The surface this binder covers on its target, a MaoC family dehydratase from a Chloroflexota bacterium, is built around an exposed β-strand. The strand offers backbone hydrogen bonds to a partner lying alongside it, while neighboring helices and loops present aromatic and aliphatic side chains.

Target sequence: MKTVDPTTQTYFDDIDLGDEFEDEWTPDMEQVLGYLGLEGDALGEGGGPTGDGRFTDPEGARKLGFPKPIVPGAFSLSKLTKLVTDWVGTGGSVDFVDVNFRRPVLHDDALKVQGLVTDTEEGDGAGTVKLDIYLENERGERPLQGTAVVQLPRR

Starting minibinder, 84 residues: MKAVFKNGNLVLYDDDGKELPAIIRHITIEKRRDEDGDIYLVINIRFTYIEDGEEKEGEQEFILTSEDYEKHLKDYSDFADLLR

Predicted structure:
């Protein structure tokens, strides 16, 4: 398991099937408010883009059946795509992302943001790599889970 | 029904212009190049929403060019790293 260093270029020649890389993320109200462009006026109210308070209001979330406010899906997706873009580096590219939203991401859950090399195909000047990607919480659940296809440079 | 990205979130409007909350279920993003070599993204989103007390499913495709991103930075900031 390797923590991603965005300043280091990953090369196709240096990876193997089953290689893993990761980052960590614990979303909280401050991050969610910042993402949504809200400055405290949504706390405890039905604020936010959906109007029901699911992202910012504990009572709104509870009425929808969630134990806590949930994290906007696009925000959670951005953590997966950032992991992948940091891993492939400026010398690589992300061709395809496919993510299933299995359950909400909750505020204050400690999450692992993980990538796993599942296939490689050598090409001319670069290599194609297929990844499994997912968020995993402390309960072993995977709120977001999917795949990515990337290109890595050769040395 | 019209779906748009607003401040990084999917927002639905019914035919009367009323906002409907949506829950994203699945996203695919495919990077493509046009004939001039410029990068764009094809984003497909499947979602659910509540209409007249019933849960319904929807699907919407978005084409995001570098020009769209530059004009609407706040709305599409989550996709910036993929446009390179």

In the starting design, the binder's fourth strand pairs with that target strand. Binder R25, I27, I29 and K31 make backbone hydrogen bonds with target F101, V99, V97 and D95, respectively. The binder's second helix lies against target Y35, S78, T81, T85 and V94, and a loop near its N-terminus reaches target Y35 and L36.

Each design below adds substitutions to the running best, initially the starting design, and is compared with it. All structures and changes in binding are computed, and none is confirmed by measurement.

What happens when N7H and G8D put larger side chains in the binder's N-terminal loop?

Prediction: Computed affinity stays about the same, and neither substitution is kept. Binder N7 rests against target L36 and hydrogen bonds to its backbone, whereas histidine only grazes target Y35 and L36. Aspartate at binder position 8 retains the backbone hydrogen bond to target Y35 and adds packing against it. The loss and the gain may offset each other, or both may matter little.

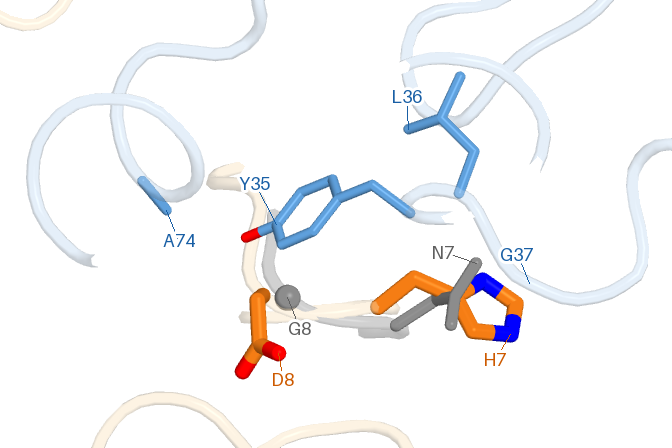
Binder substitutions N7H and G8D near target Y35, L36, G37 and A74, with old side chains in gray, new ones in orange and target residues in blue. Only one of the repeated predictions is pictured each time, with dashes for its possible hydrogen bonds; the discussion ignores those that don't recur across predictions.

How does the binder fare with V4E in its first strand and N7G in the following loop?

Prediction: The modelled complex is about as stable as before, so the starting design remains the running best. Neither valine nor glutamate at binder position 4 holds a contact with the target. Glycine at position 7 gives up the hydrogen bond to target L36 at no evident cost, suggesting that this bond contributes little.

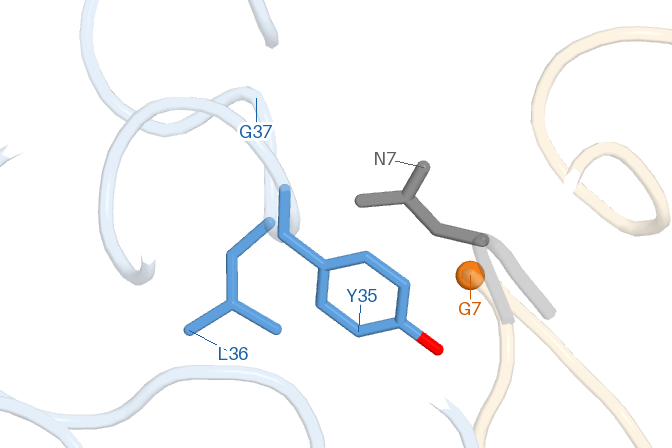
Binder N7G beside target Y35, L36 and G37.

What comes of combining I23M in the fourth strand with L73P in the second helix?

Prediction: Predicted affinity increases, and this design becomes the running best. Binder I23 brushes target R54, and the longer, more flexible methionine also just reaches target P104. Binder position 73 has no lasting target contact as either residue, and binder N7 loses its hydrogen bond to target L36. These contacts do not explain the gain. Proline restricts the backbone and might alter how the helix sits, but neither substitution can be credited alone.

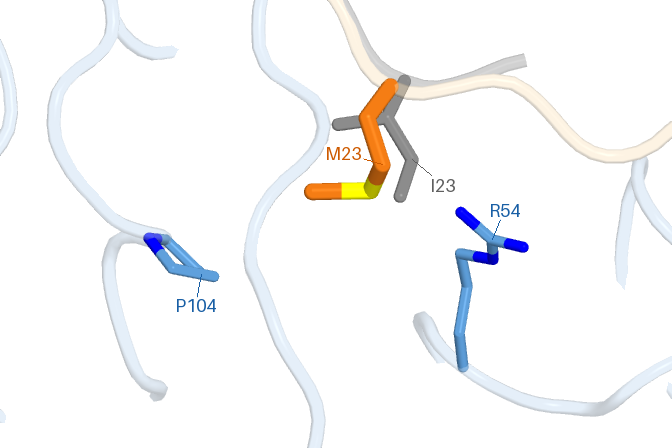
Binder I23M with target R54 and P104.

Do M23E and R25Q, both in the fourth strand, change binding?

Prediction: There is no appreciable change in predicted affinity, and the pair is set aside. Glutamate replaces methionine's light contacts with a salt bridge to target R54, while glutamine preserves the backbone pairing with target F101. Binder R84 gains hydrogen bonds to the backbone of target G89 and G92, but binder A22 loses its backbone bond to target R54. Surface salt bridges often yield little because water already solvates both charges well, which may apply here.

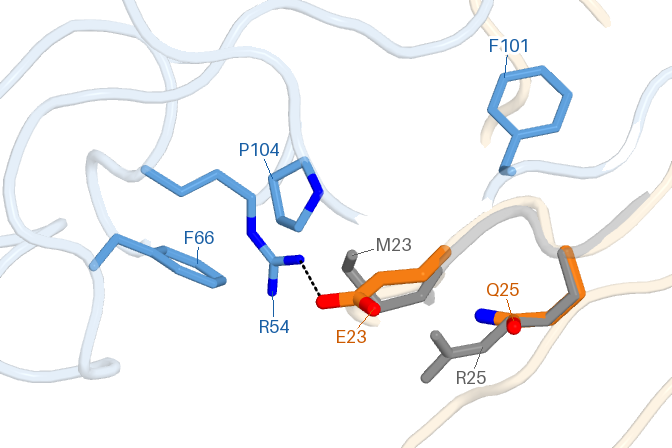
Binder M23E and R25Q among target R54, F66, F101 and P104.

What does the loop substitution N7S do on its own?

Prediction: It is predicted to leave stability essentially unchanged, so asparagine stays. In the running best, binder N7 only skims target Y35 and L36, and serine does likewise. New contacts from binder E19 to target T50 and from binder R84 to target G89 bring no evident benefit.

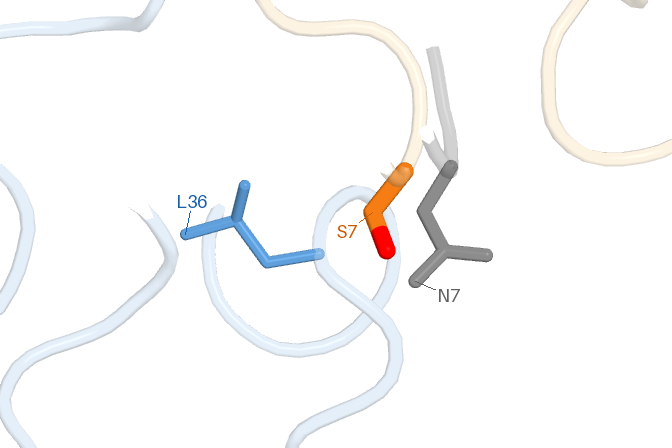
Binder N7S next to target L36.

What if the middle of the fourth strand takes H26M and I27H?

Prediction: The pair is predicted to destabilize the complex and is not carried forward. Binder H26 hydrogen bonds to target D98 and lies against both D98 and N100. Methionine loses that bond and makes only glancing contacts. At binder position 27, histidine keeps the backbone bond to target V99 and still meets target L77 and F101, but it puts a polar ring against those hydrophobic side chains.

Elsewhere, binder T28 loses its packing with target F96, as does binder D78 with target A74, while binder E19 and P21 settle against target T50. The missing hydrogen bond and the polar ring are both plausible causes, and this design cannot separate them.

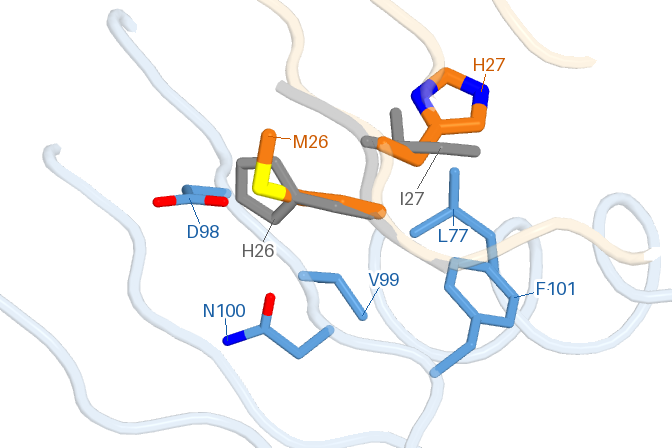
Binder H26M and I27H facing target L77, D98, V99, N100 and F101.

How do E19T in the third strand and I27V in the fourth compare with the running best?

Prediction: Modelled affinity is about level, and the running best stands. Binder position 19 stays at the fringe of target P49 and T50. Valine, though one carbon smaller than isoleucine, maintains the packing with target L77 and F101 and the backbone bond to V99. Binder D78 loses its packing with target A74. A smaller hydrophobic residue thus seems acceptable at binder position 27.

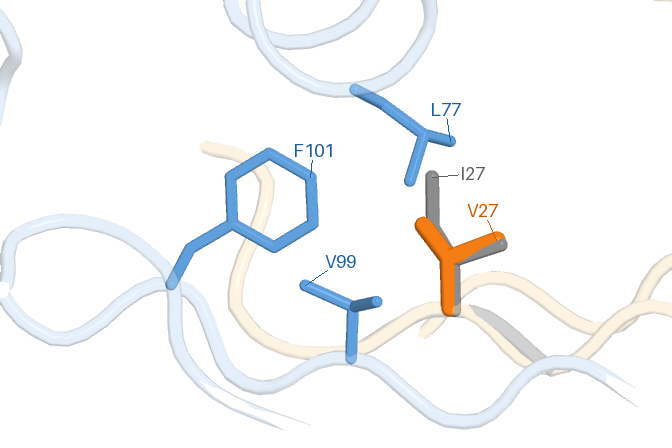
Binder I27V against target L77, V99 and F101.

What follows from G8Q in the N-terminal loop together with E30G in the fourth strand?

Prediction: Predicted affinity holds steady, and neither is adopted. Glutamine keeps the backbone bond to target Y35, leans against that residue and adds a hydrogen bond to its backbone. Glycine removes the side chain that binder E30 lays on target F96. Binder R84 also gains bonds to target G89 and G92, while binder D78 slips off target A74. Gains and losses may balance.

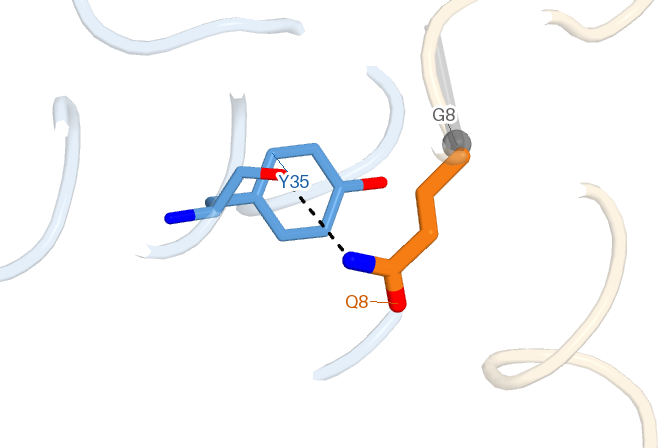
Binder G8Q alongside target Y35.

Does R25E, a charge reversal in the fourth strand, make a difference?

Prediction: The substitution is expected to be roughly neutral for binding, and arginine remains. Both residues make the same backbone hydrogen bond with target F101. Together with the earlier glutamine variant, this suggests that binder position 25 works mainly through its backbone.

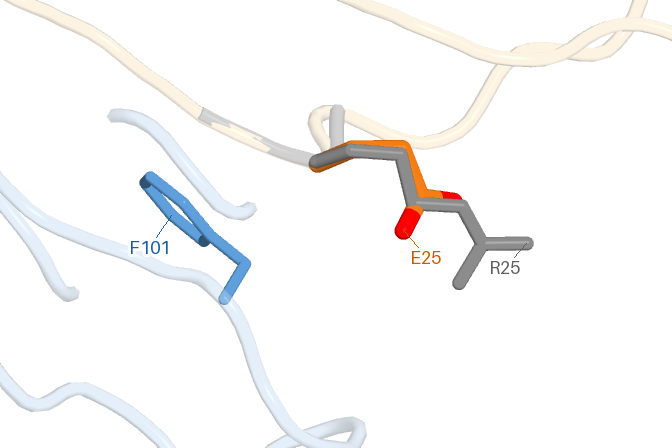
Binder R25E beside target F101.

What is the effect of E54V in the binder's sixth strand?

Prediction: Computed stability is much the same, so the running best is unchanged. Valine generally suits strands, but neither residue at this position engages the target consistently. A hydrogen bond from binder R84 to the backbone of target G89 appears again without a clear benefit.

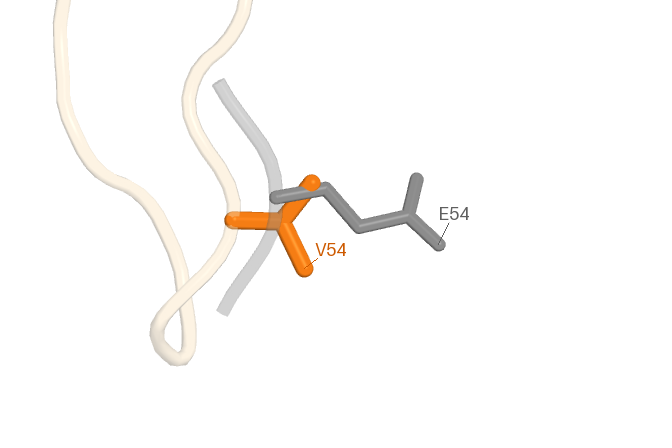
Binder E54V, with no target residue close enough to draw.

How does the complex respond to N9H in the second strand?

Prediction: Predicted affinity shows no real shift, and asparagine is retained. Binder N9 sits loosely among target Y35, L36, P49, F55 and P72. Histidine makes firmer contact with target P49, and binder M23 comes to rest on target F66. This extra packing against the target apparently counts for little.

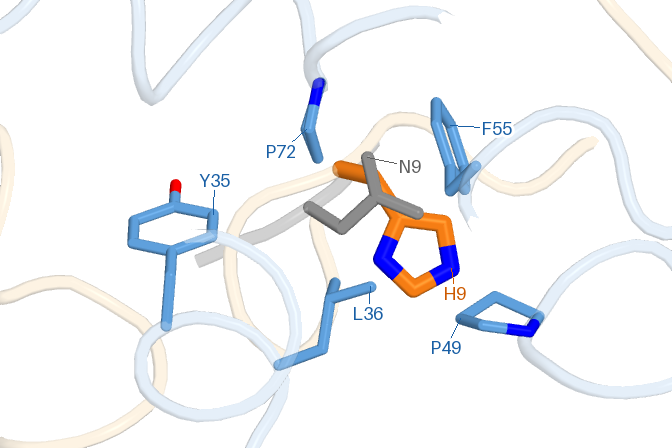
Binder N9H amid target Y35, L36, P49, F55 and P72.

What about I27M in the fourth strand with S77I in the second helix?

Prediction: Together they are predicted to stabilize the complex, and both enter the running best. Methionine takes over isoleucine's contacts with target L77 and F101 and its backbone bond to target V99. Binder S77 has no persistent target contact, whereas isoleucine lightly touches target Y35. A hydrophobic group near that ring could help, as could a better fit from methionine, but this design alone does not distinguish the two.

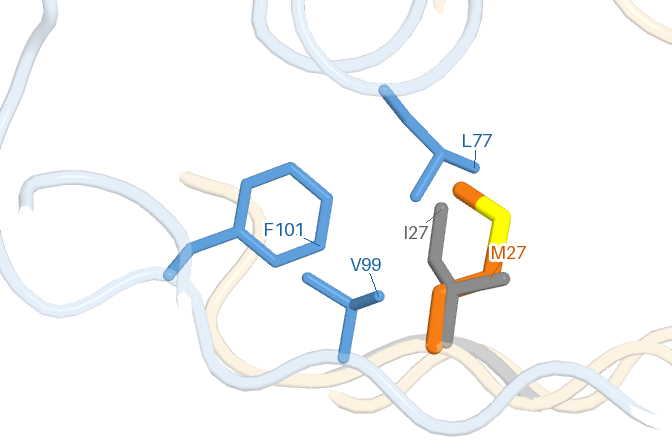
Binder I27M with target L77, V99 and F101.

What happens if M27I restores isoleucine in the strand while binder I77 stays?

Prediction: Modelled affinity is about equal, so the running best keeps methionine. Contacts with target L77, V99 and F101 persist. Binder I24 gains packing with target G73, and binder E30 loses it with target F96. Since undoing I27M has no clear cost, S77I is the likelier source of the preceding gain.

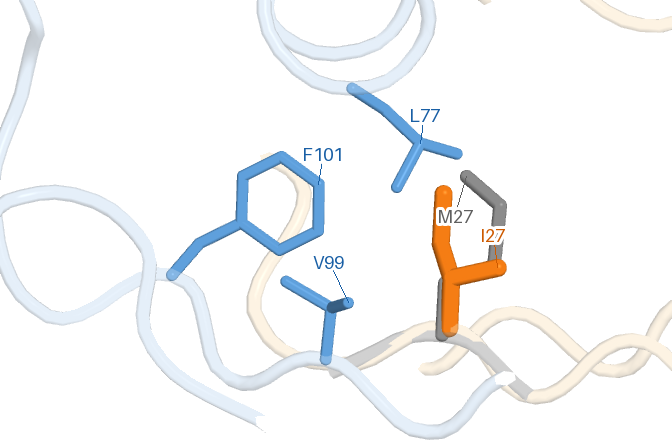
Binder M27I with target L77, V99 and F101.

Where do K31Y in the fourth strand and L82Q in the second helix take the design?

Prediction: Predicted affinity decreases, and both are dropped. Tyrosine preserves the backbone pairing with target D95 and lies against V94 and D95, but loses lysine's hydrogen bond to the target V94 backbone. Binder L82 nestles against target T81 and V94, whereas glutamine meets target T85 instead.

Although binder I29 gains contact with target L77, the helix loses contacts. Binder D78 gives up its hydrogen bond to target Y35 and its packing with A74, and binder D81 leaves target T85. Removing a hydrophobic anchor may unsettle the helix, though the tyrosine could also contribute.

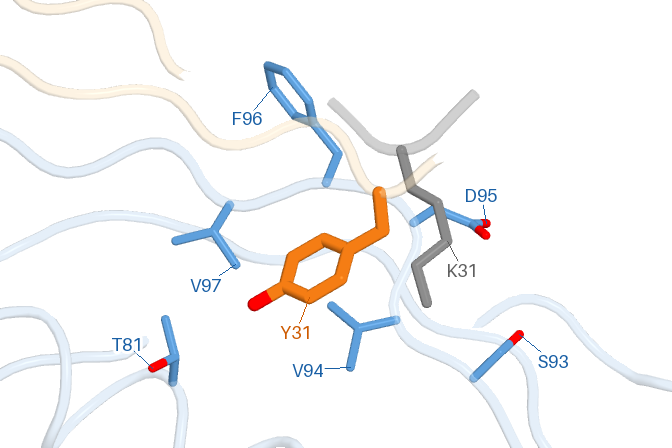
Binder K31Y near target T81, S93, V94, D95, F96 and V97.

What does D78A do in the binder's second helix?

Prediction: This single substitution is predicted to stabilize the complex and joins the running best. Aspartate hydrogen bonds to target Y35 and contacts target Y35, A74 and S78. Alanine retains only the packing with A74. Binder P21 gains contact with target R54, while hydrogen bonds from binder A22 to target R54 and from binder K31 to target V94 disappear.

A likely explanation is that stripping water from a carboxylate in this spot costs more than its hydrogen bond repays. Alanine avoids that penalty and also favors a helix.

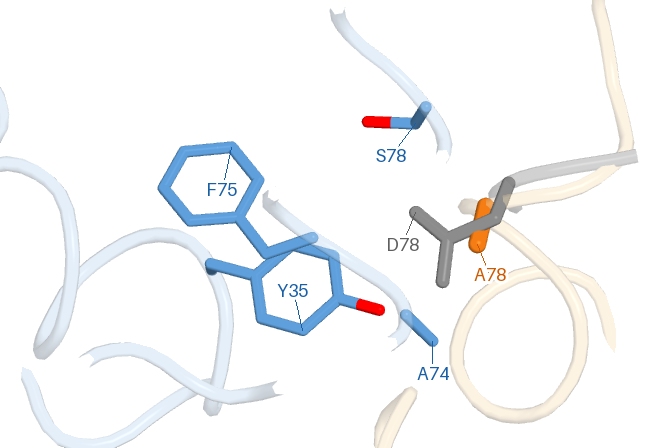
Binder D78A facing target Y35, A74, F75 and S78.

How do I77F and D81H, on the same helix, affect the complex?

Prediction: Computed affinity remains comparable, and neither is taken up. Binder I77 by now sits against target Y35, and phenylalanine does the same. Binder D81 rests on target T85, while histidine extends to target S78, T81 and K82, hydrogen bonding to T81 and the K82 backbone. Binder K31 gains bonds to target S93 and V94, and binder A78 meets target Y35. The contacts do not explain why this richer network brings no gain.

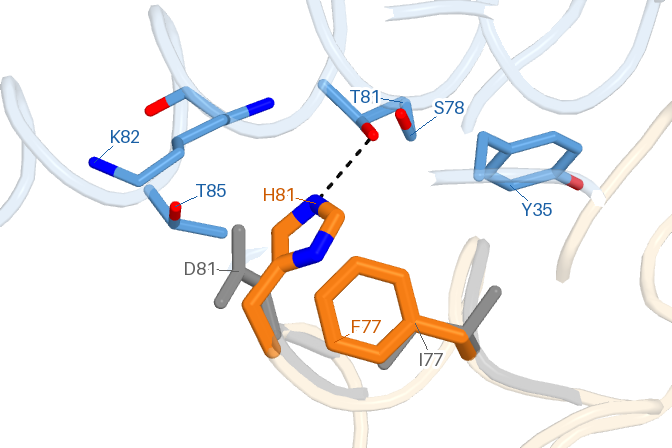
Binder I77F and D81H along target Y35, S78, T81, K82 and T85.

The best design overall carries I23M, I27M, L73P, S77I and D78A. It is predicted to bind far better than the starting design, and its interface is modelled with confidence.

Final sequence: MKAVFKNGNLVLYDDDGKELPAMIRHMTIEKRRDEDGDIYLVINIRFTYIEDGEEKEGEQEFILTSEDYEKHPKDYIAFADLLR

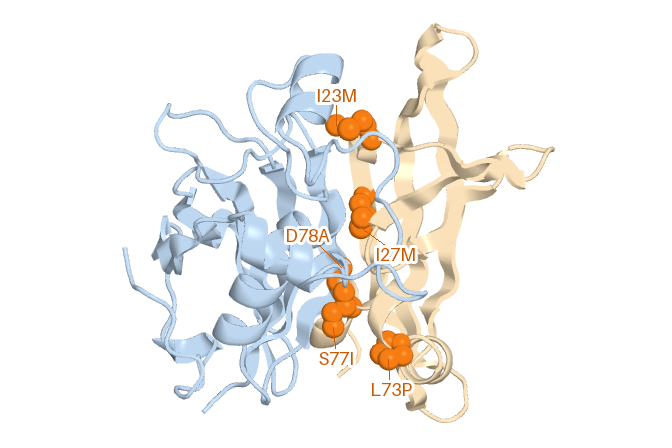
The whole final complex, with the target in pale blue, the binder in pale orange and side chains that differ from the start as orange spheres.

Against this target, the predictions favor a binder strand whose positions 25, 27, 29 and 31 pair with the target backbone from F101 to D95. Binder position 25 accepts either charge. Position 26 appears well served by histidine, which hydrogen bonds to target D98, and position 27 by methionine, isoleucine or valine against target L77 and F101. In the best design, binder I24 also covers target F101, and binder M23 contacts target I70. M23 and P73 are supported only as a pair.

On the binder's helix, the predictions favor nonpolar side chains: isoleucine or phenylalanine at position 77 beside target Y35, alanine at 78 against target A74, and leucine at 82 against target T81 and V94. They argue against aspartate at binder position 78, and against the pairs H26M with I27H and K31Y with L82Q, each of which makes a hydrophobic contact residue polar. Extra hydrogen bonds or salt bridges from binder positions 8, 23 and 81 offer little predicted benefit in the combinations tried. The favored binder keeps the strand paired and meets the target's hydrophobic patches with nonpolar side chains.